# Editing a minibinder against a PqqD family chaperone

The target is a PqqD family peptide modification chaperone from Clostridiaceae.

Target sequence, possibly a single domain: MIKDTQYILNPDYELRRLQNQLVLTEKNSANTNSELILLNSTGELIIENLLSKKNFKELLTIVSKAFNIQSDLILDDMNSFINNLLSKNIIIKIEK

Starting binder sequence: SPPFIREIKIEVTLSEEDGEDPDEMERRVVAALYAARERIDRLEAEGVELTDEEIEEIFERAAEAAVEGTSFTVTLRVTIVGGKPYN

Structure prediction before any mutation:
Amino acid sequence: MIKDTQYILNPDYELRRLQNQLVLTEKNSANTNSELILLNSTGELIIENLLSKKNFKELLTIVSKAFNIQSDLILDDMNSFINNLLSKNIIIKIEK
Amino acid sequence: SPPFIREIKIEVTLSEEDGEDPDEMERRVVAALYAARERIDRLEAEGVELTDEEIEEIFERAAEAAVEGTSFTVTLRVTIVGGKPYN
Repeated sequence: MIKDTQYILNPDYELRRLQNQLVLTEKNSANTNSELILLNSTGELIIENLLSKKNFKELLTIVSKAFNIQSDLILDDMNSFINNLLSKNIIIKIEK
Repeated sequence: SPPFIREIKIEVTLSEEDGEDPDEMERRVVAALYAARERIDRLEAEGVELTDEEIEEIFERAAEAAVEGTSFTVTLRVTIVGGKPYN
């Protein structure tokens, strides 16, 4: 049926905690300090969980439980977010 | 209302004149942007709703304050993606 495509943070990116904030930076960019990617708490949770491979359903469940809401209410936003991260090569697909 | 997912990408451009350390100025601007993010987080935790334009303005003012009185000028390009569960 629909395959369980898995996603993971692109290894070119690093998630670090600086002064109690999570910061996502590209490791080898000549302009690392010239470009910042800042996420809200929901986005941070998703990226933290993509330090290991996860499929979309796993991510949806994680967010749903963490914020105590039904997955239906966040489904479109999560699809858009994942697709945006893919298009920017911030996360990558792991295919079989 | 349901939670939302938001990504804020900030591209920083520094224009300089002679006599100042560009690496140090960049670090100061970046630190100001992190402080602005913390302020945005506090406002939202207190229930303040901020538009994308208000968020961008907070970052812009923080960057401008960081270079005030120096030979640098700063321009930000702020891209906010995502938002409320419904438009």

All structures and binding effects described here are computed predictions, not measurements.

## Mutant 1: F4R

The F4R form of the binder is predicted to grip the target less tightly than the starting design, our baseline. In the baseline, the binder's loop residue Phe4 hydrogen-bonds through its backbone to target Asn40 and Thr42. Arginine has the same backbone groups, and the mutant cannot be placed reliably, so the contacts leave the loss unexplained. The edit is dropped.

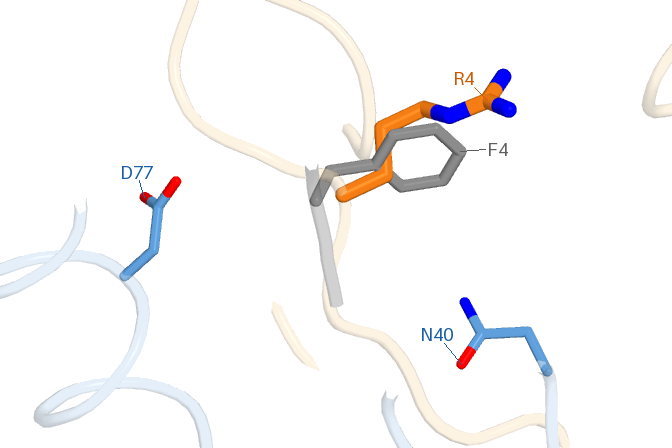
F4R near target Asn40 and Asp77, with the old side chain gray, the new one orange and target residues blue. Throughout, dashed lines are the polar contacts of just the one model drawn; the text counts only contacts that most of the models share.

## Mutant 2: E7P and K9R

Swap in E7P and K9R and the design becomes a weaker predicted binder. On the baseline's first strand, Glu7 lies against target Ile37 and Leu39, hydrogen-bonds to Asn84 and forms a salt bridge with Lys88. Binder Lys9 pairs with target Glu35. Proline may distort the strand, but the mutant's placement is uncertain and neither edit is isolated. The baseline stays.

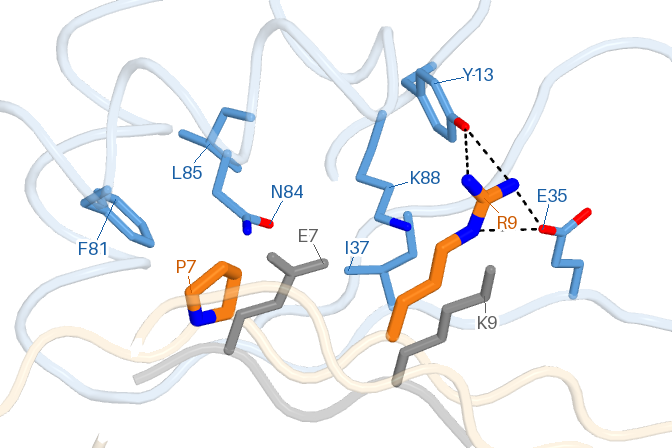
E7P and K9R with target residues including Glu35, Ile37, Asn84 and Lys88.

## Mutant 3: L33E

Given L33E, the mutant is expected to fall far short of the baseline in binding the target. Leu33, on the binder's first helix, rests against target Leu36. No dependable model of the new complex emerges, but burying a charge in this hydrophobic spot is probably costly. Leucine stays.

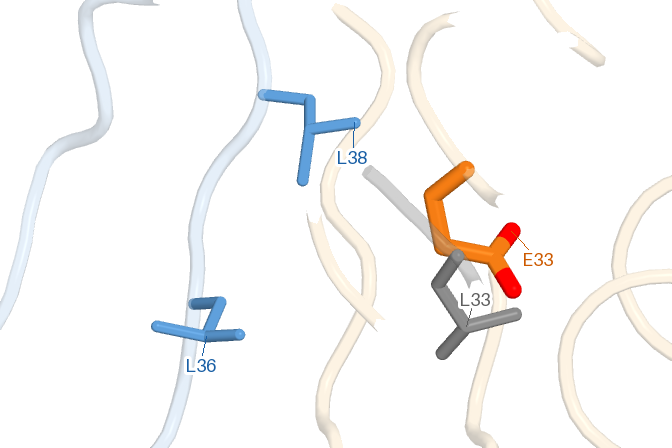
L33E beside target Leu36 and Leu38.

## Mutant 4: V30S

As for V30S, the design is predicted to bind about as well as before. Binder Val30 also meets target Leu36, which the smaller, polar serine only grazes, and binder Val12 loses its packing against target Ser34. These contacts apparently contribute little. The edit is not carried forward.

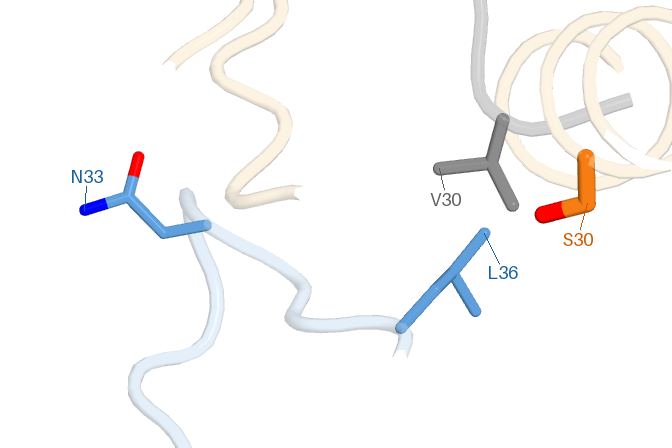
V30S beside target Asn33 and Leu36.

## Mutant 5: F4S and E7V

The form carrying F4S and E7V has a looser predicted grip on the target. Serine removes the binder's aromatic ring near target Asn40, while valine removes the charge that pairs with target Lys88. Without a trustworthy structure or separate tests, we cannot assign the loss to either edit. Both are dropped.

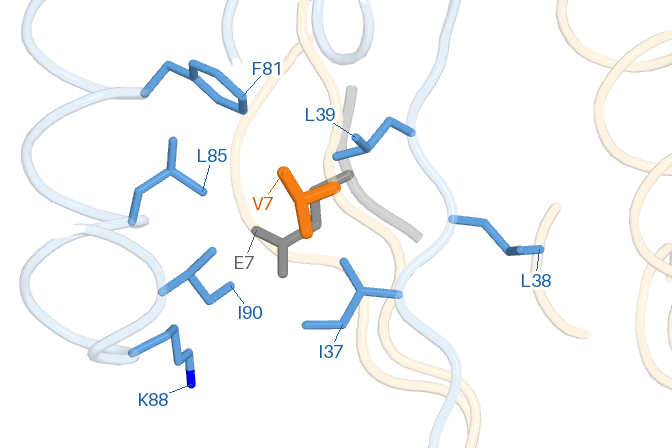
E7V among target residues including Ile37, Leu39, Phe81 and Lys88.

## Mutant 6: F4K and V12Y

Swap in F4K and V12Y and computed binding weakens. Binder Val12 sits against target Ser34, and their backbones hydrogen-bond. A bulky tyrosine might crowd this pairing, or losing binder Phe4 might again be the problem. The mutant's position is too uncertain to decide, and the baseline stands.

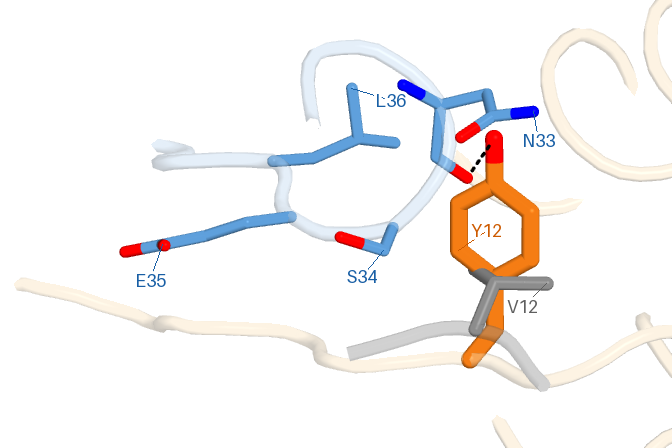
V12Y alongside target Asn33, Ser34, Glu35 and Leu36.

## Mutant 7: Y34F and K84R

Given Y34F and K84R, the mutant is expected to bind less well than the baseline. Binder Tyr34 nestles among target Leu18, Gln21, Val23 and Leu38, whereas binder Lys84 makes no lasting contact. Both edits are conservative, yet no reliable complex results, and the old contacts do not say why. Neither is kept.

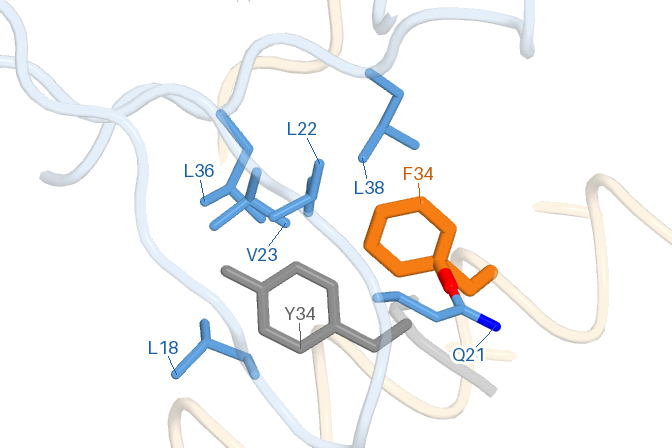
Y34F among target residues including Leu18, Gln21, Val23 and Leu38.

## Mutant 8: E11P and E38L

As for E11P and E38L, predicted binding ends up worse. Binder Glu11 only brushes target Ser34 and Glu35, and binder Glu38 hardly reaches target Gln21. Position 11, however, lies between residues that pair with the target's backbone, so proline may bend the strand out of line. This remains a guess, given the paired edits and an unresolved complex. The baseline stays.

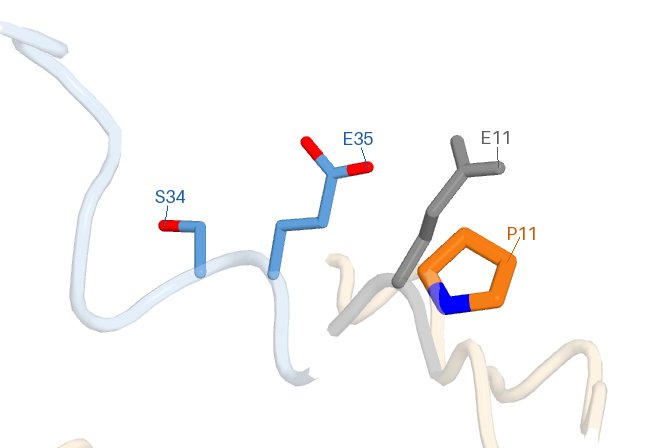
E11P near target Ser34 and Glu35, with the mutant overlaid on the baseline's pose.

## Mutant 9: K9D and V81P

The form with K9D and V81P is predicted to hold the target far less tightly. Aspartate turns binder Lys9's attraction to target Glu35 into likely repulsion. Binder Val81 only skims target Asn84 and Lys88, but proline could disrupt the second strand, where it sits. No clear binding arrangement emerges to separate these explanations, and both edits are discarded.

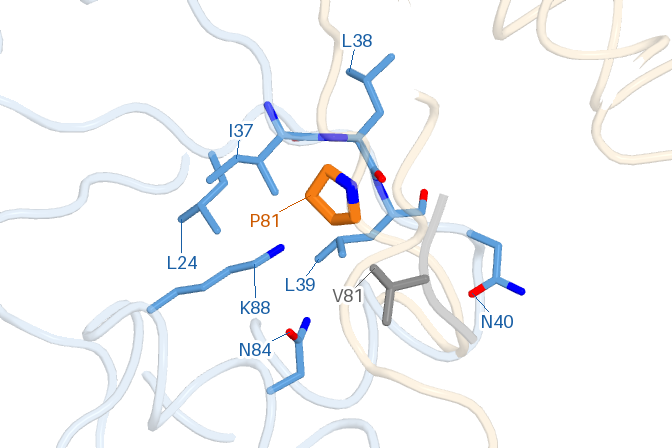
V81P near target residues including Asn84 and Lys88, with the mutant superimposed on the baseline's pose.

## Mutant 10: Y34F and R37K

Swap in Y34F and R37K and the design becomes a much stronger predicted binder. Binder Phe34 keeps tyrosine's packing partners and adds target Gln19, though its backbone hydrogen bond to target Gln21 disappears. Binder Arg37 bonds to the backbone of target Leu39 and forms a salt bridge with Glu44; lysine instead leans against target Leu38.

Trading polar contacts for packing may suit this largely hydrophobic patch. Y34F also appears in mutant 7, which points toward R37K, but its different partner there prevents a clean attribution. This mutant becomes the baseline.

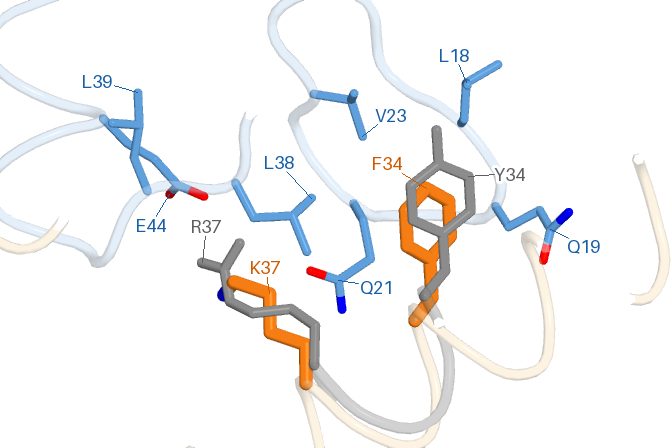
Y34F and R37K with target residues including Gln19, Gln21, Leu38, Leu39 and Glu44.

## Mutant 11: I10N and E38D

Given I10N and E38D, binding is expected to fall far below the new baseline's. Binder Asn10 retains the backbone bond to target Leu36, and binder Asp38 remains marginal beside target Gln21. Yet the binder shifts: its Pro3, Phe4 and Ile5 lose contacts with target Phe67, Thr42 and Asp77, respectively. Plausibly, a polar side chain at position 10 unsettles the packing that supports the strand, although E38D may contribute. Neither is kept.

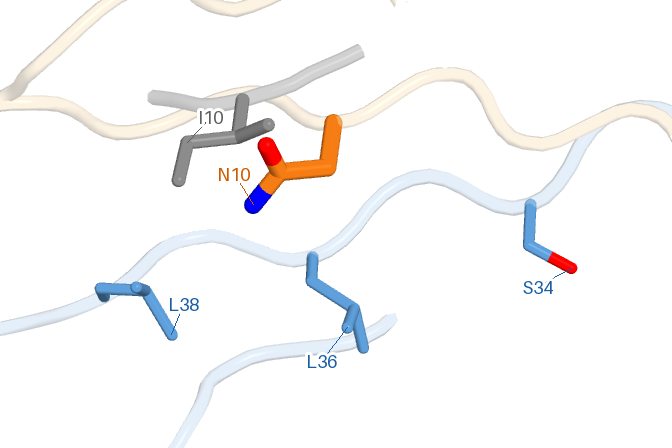
I10N beside target Ser34, Leu36 and Leu38.

## Mutant 12: F4R

As for F4R on this baseline, the design is predicted to bind worse. Binder Arg4 keeps the backbone bond to target Asn40 but loses that to Thr42. Binder Glu7 also releases target Asn84, while binder Ile10 gains packing against target Leu38. Every mutant replacing Phe4 fares worse, suggesting that its ring helps shape the loop. Phenylalanine stays.

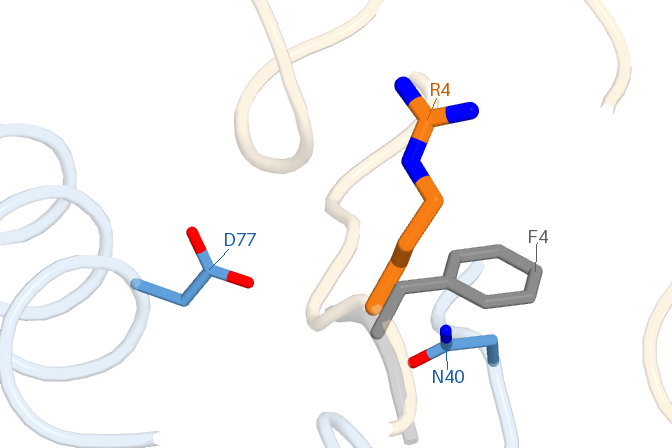
F4R beside target Asn40 and Asp77.

## Mutant 13: F34L

The F34L form is predicted to grip the target more tightly. Binder Leu34 still contacts target Leu18, Gln19, Gln21 and Val23, gives up Leu38, and restores the backbone hydrogen bond to Gln21. A smaller hydrophobic side chain well suited to helices may let the backbone settle more favorably. F34L joins the baseline.

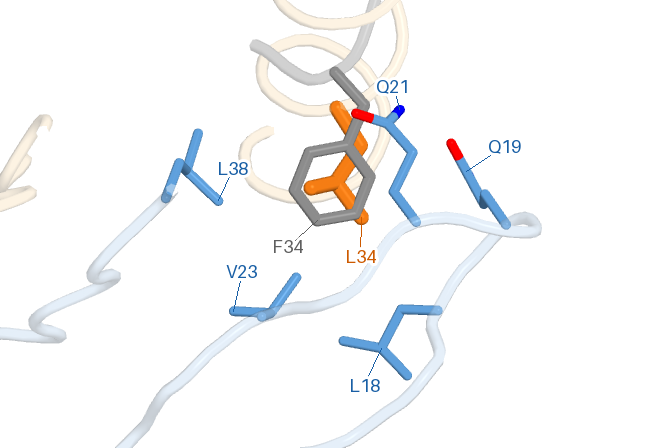
F34L among target Leu18, Gln19, Gln21, Val23 and Leu38.

## Mutant 14: E7A and D41E

Swap in E7A and D41E and computed binding strengthens. Binder Ala7 gives up glutamate's contacts, including the salt bridge to target Lys88, and touches target Phe81. Binder position 41 has no stable target contact before or after. Elsewhere, binder Ile5 and Ile10 gain packing against target Ile46 and Leu38, respectively, and binder Lys37 hydrogen-bonds to target Gln21. Binder Pro3 loses target Ile74, and binder Leu34 loses target Val23.

A small nonpolar residue may seat the strand better against this hydrophobic surface, though E7A is not tested alone. Both edits enter the baseline.

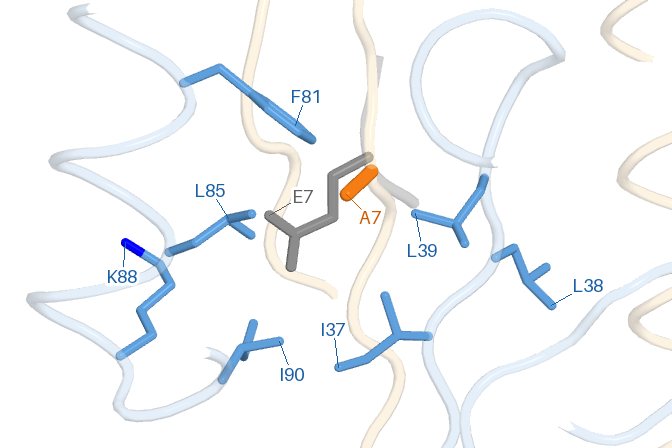
E7A among target residues including Ile37, Leu39, Phe81 and Lys88.

## Mutant 15: R6Y and K84R

Given R6Y and K84R, the mutant is expected to trail the baseline in binding by a wide margin. On the binder's first strand, Tyr6 preserves arginine's backbone bonds to target Asn40 and adds packing there, while binder position 84 still has no steady partner. Binder Glu41 gains a hydrogen bond to target Ser41's backbone, but binder Ile5 and Val81 lose packing against target Ile46 and Phe81, respectively. Those hydrophobic losses may outweigh the gains. The baseline stands.

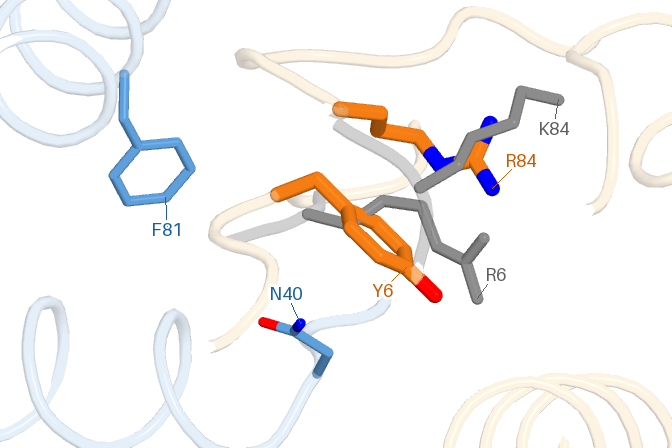
R6Y and K84R with target Asn40 and Phe81.

## Mutant 16: R6Y

As for R6Y alone, predicted binding ends up far worse, so a large loss does not require K84R. Binder Tyr6 lies against target Asn40 and keeps their backbone pairing, but loses arginine's additional backbone hydrogen bond to it. Binder Val81 again parts from target Phe81. That shared loss suggests tyrosine disturbs how the neighboring strand sits, though it may not explain so large a drop. Arginine stays.

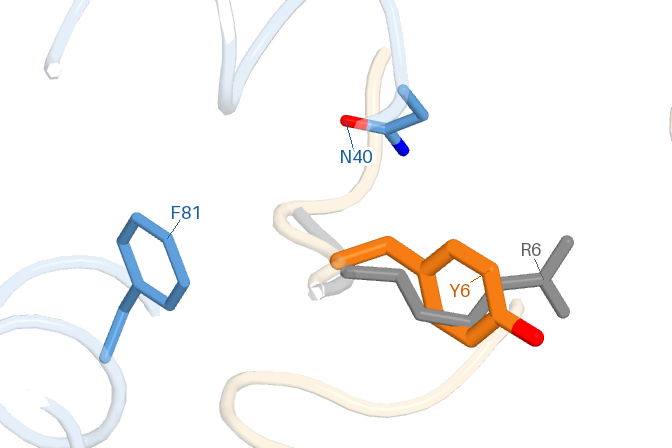
R6Y with target Asn40 and Phe81.

## The resulting design

The best design is mutant 14, carrying E7A, Y34L, R37K and D41E relative to the start. It is predicted to bind far better than the starting design, and its interface is modelled with confidence.

Final binder sequence: SPPFIRAIKIEVTLSEEDGEDPDEMERRVVAALLAAKERIERLEAEGVELTDEEIEEIFERAAEAAVEGTSFTVTLRVTIVGGKPYN

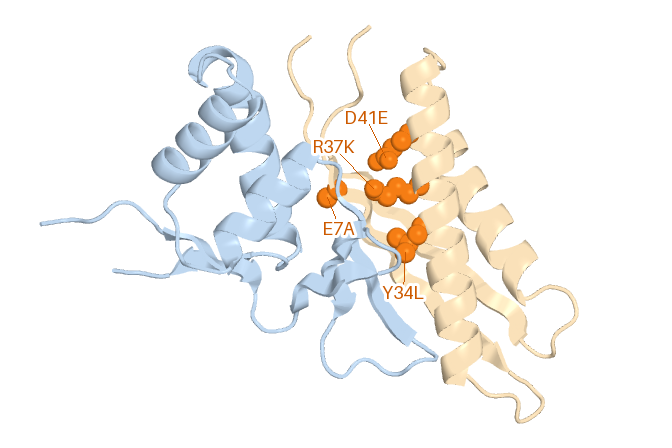
The whole final complex, with the target pale blue, the binder pale orange and side chains that differ from the start as orange spheres.

## What this target wants from a binder

The predictions favor a binder strand running along the target's own, with binder Arg6, Ile8, Ile10, Val12 and Leu14 pairing through their backbones with target Asn40, Leu38, Leu36, Ser34 and Thr32. Side chains matter even where the backbone makes the bonds: phenylalanine is preferred at binder position 4, arginine over tyrosine at 6, and probably a hydrophobic residue at 10. In the best model, binder Ile5 packs against the target's helices, small Ala7 meets target Phe81, and binder Lys9 lies beside target Glu35.

On the binder's first helix, the predictions favor leucine at 33, leucine at 34 facing target Leu18, Gln19 and Gln21, and probably lysine at 37 against target Leu38. Position 30 tolerates serine.

They argue against glutamate at binder position 33, tyrosine at 6 and replacing Phe4. More tentatively, because these edits come only in pairs, they also disfavor proline in either binder strand, aspartate at 9 and asparagine at 10.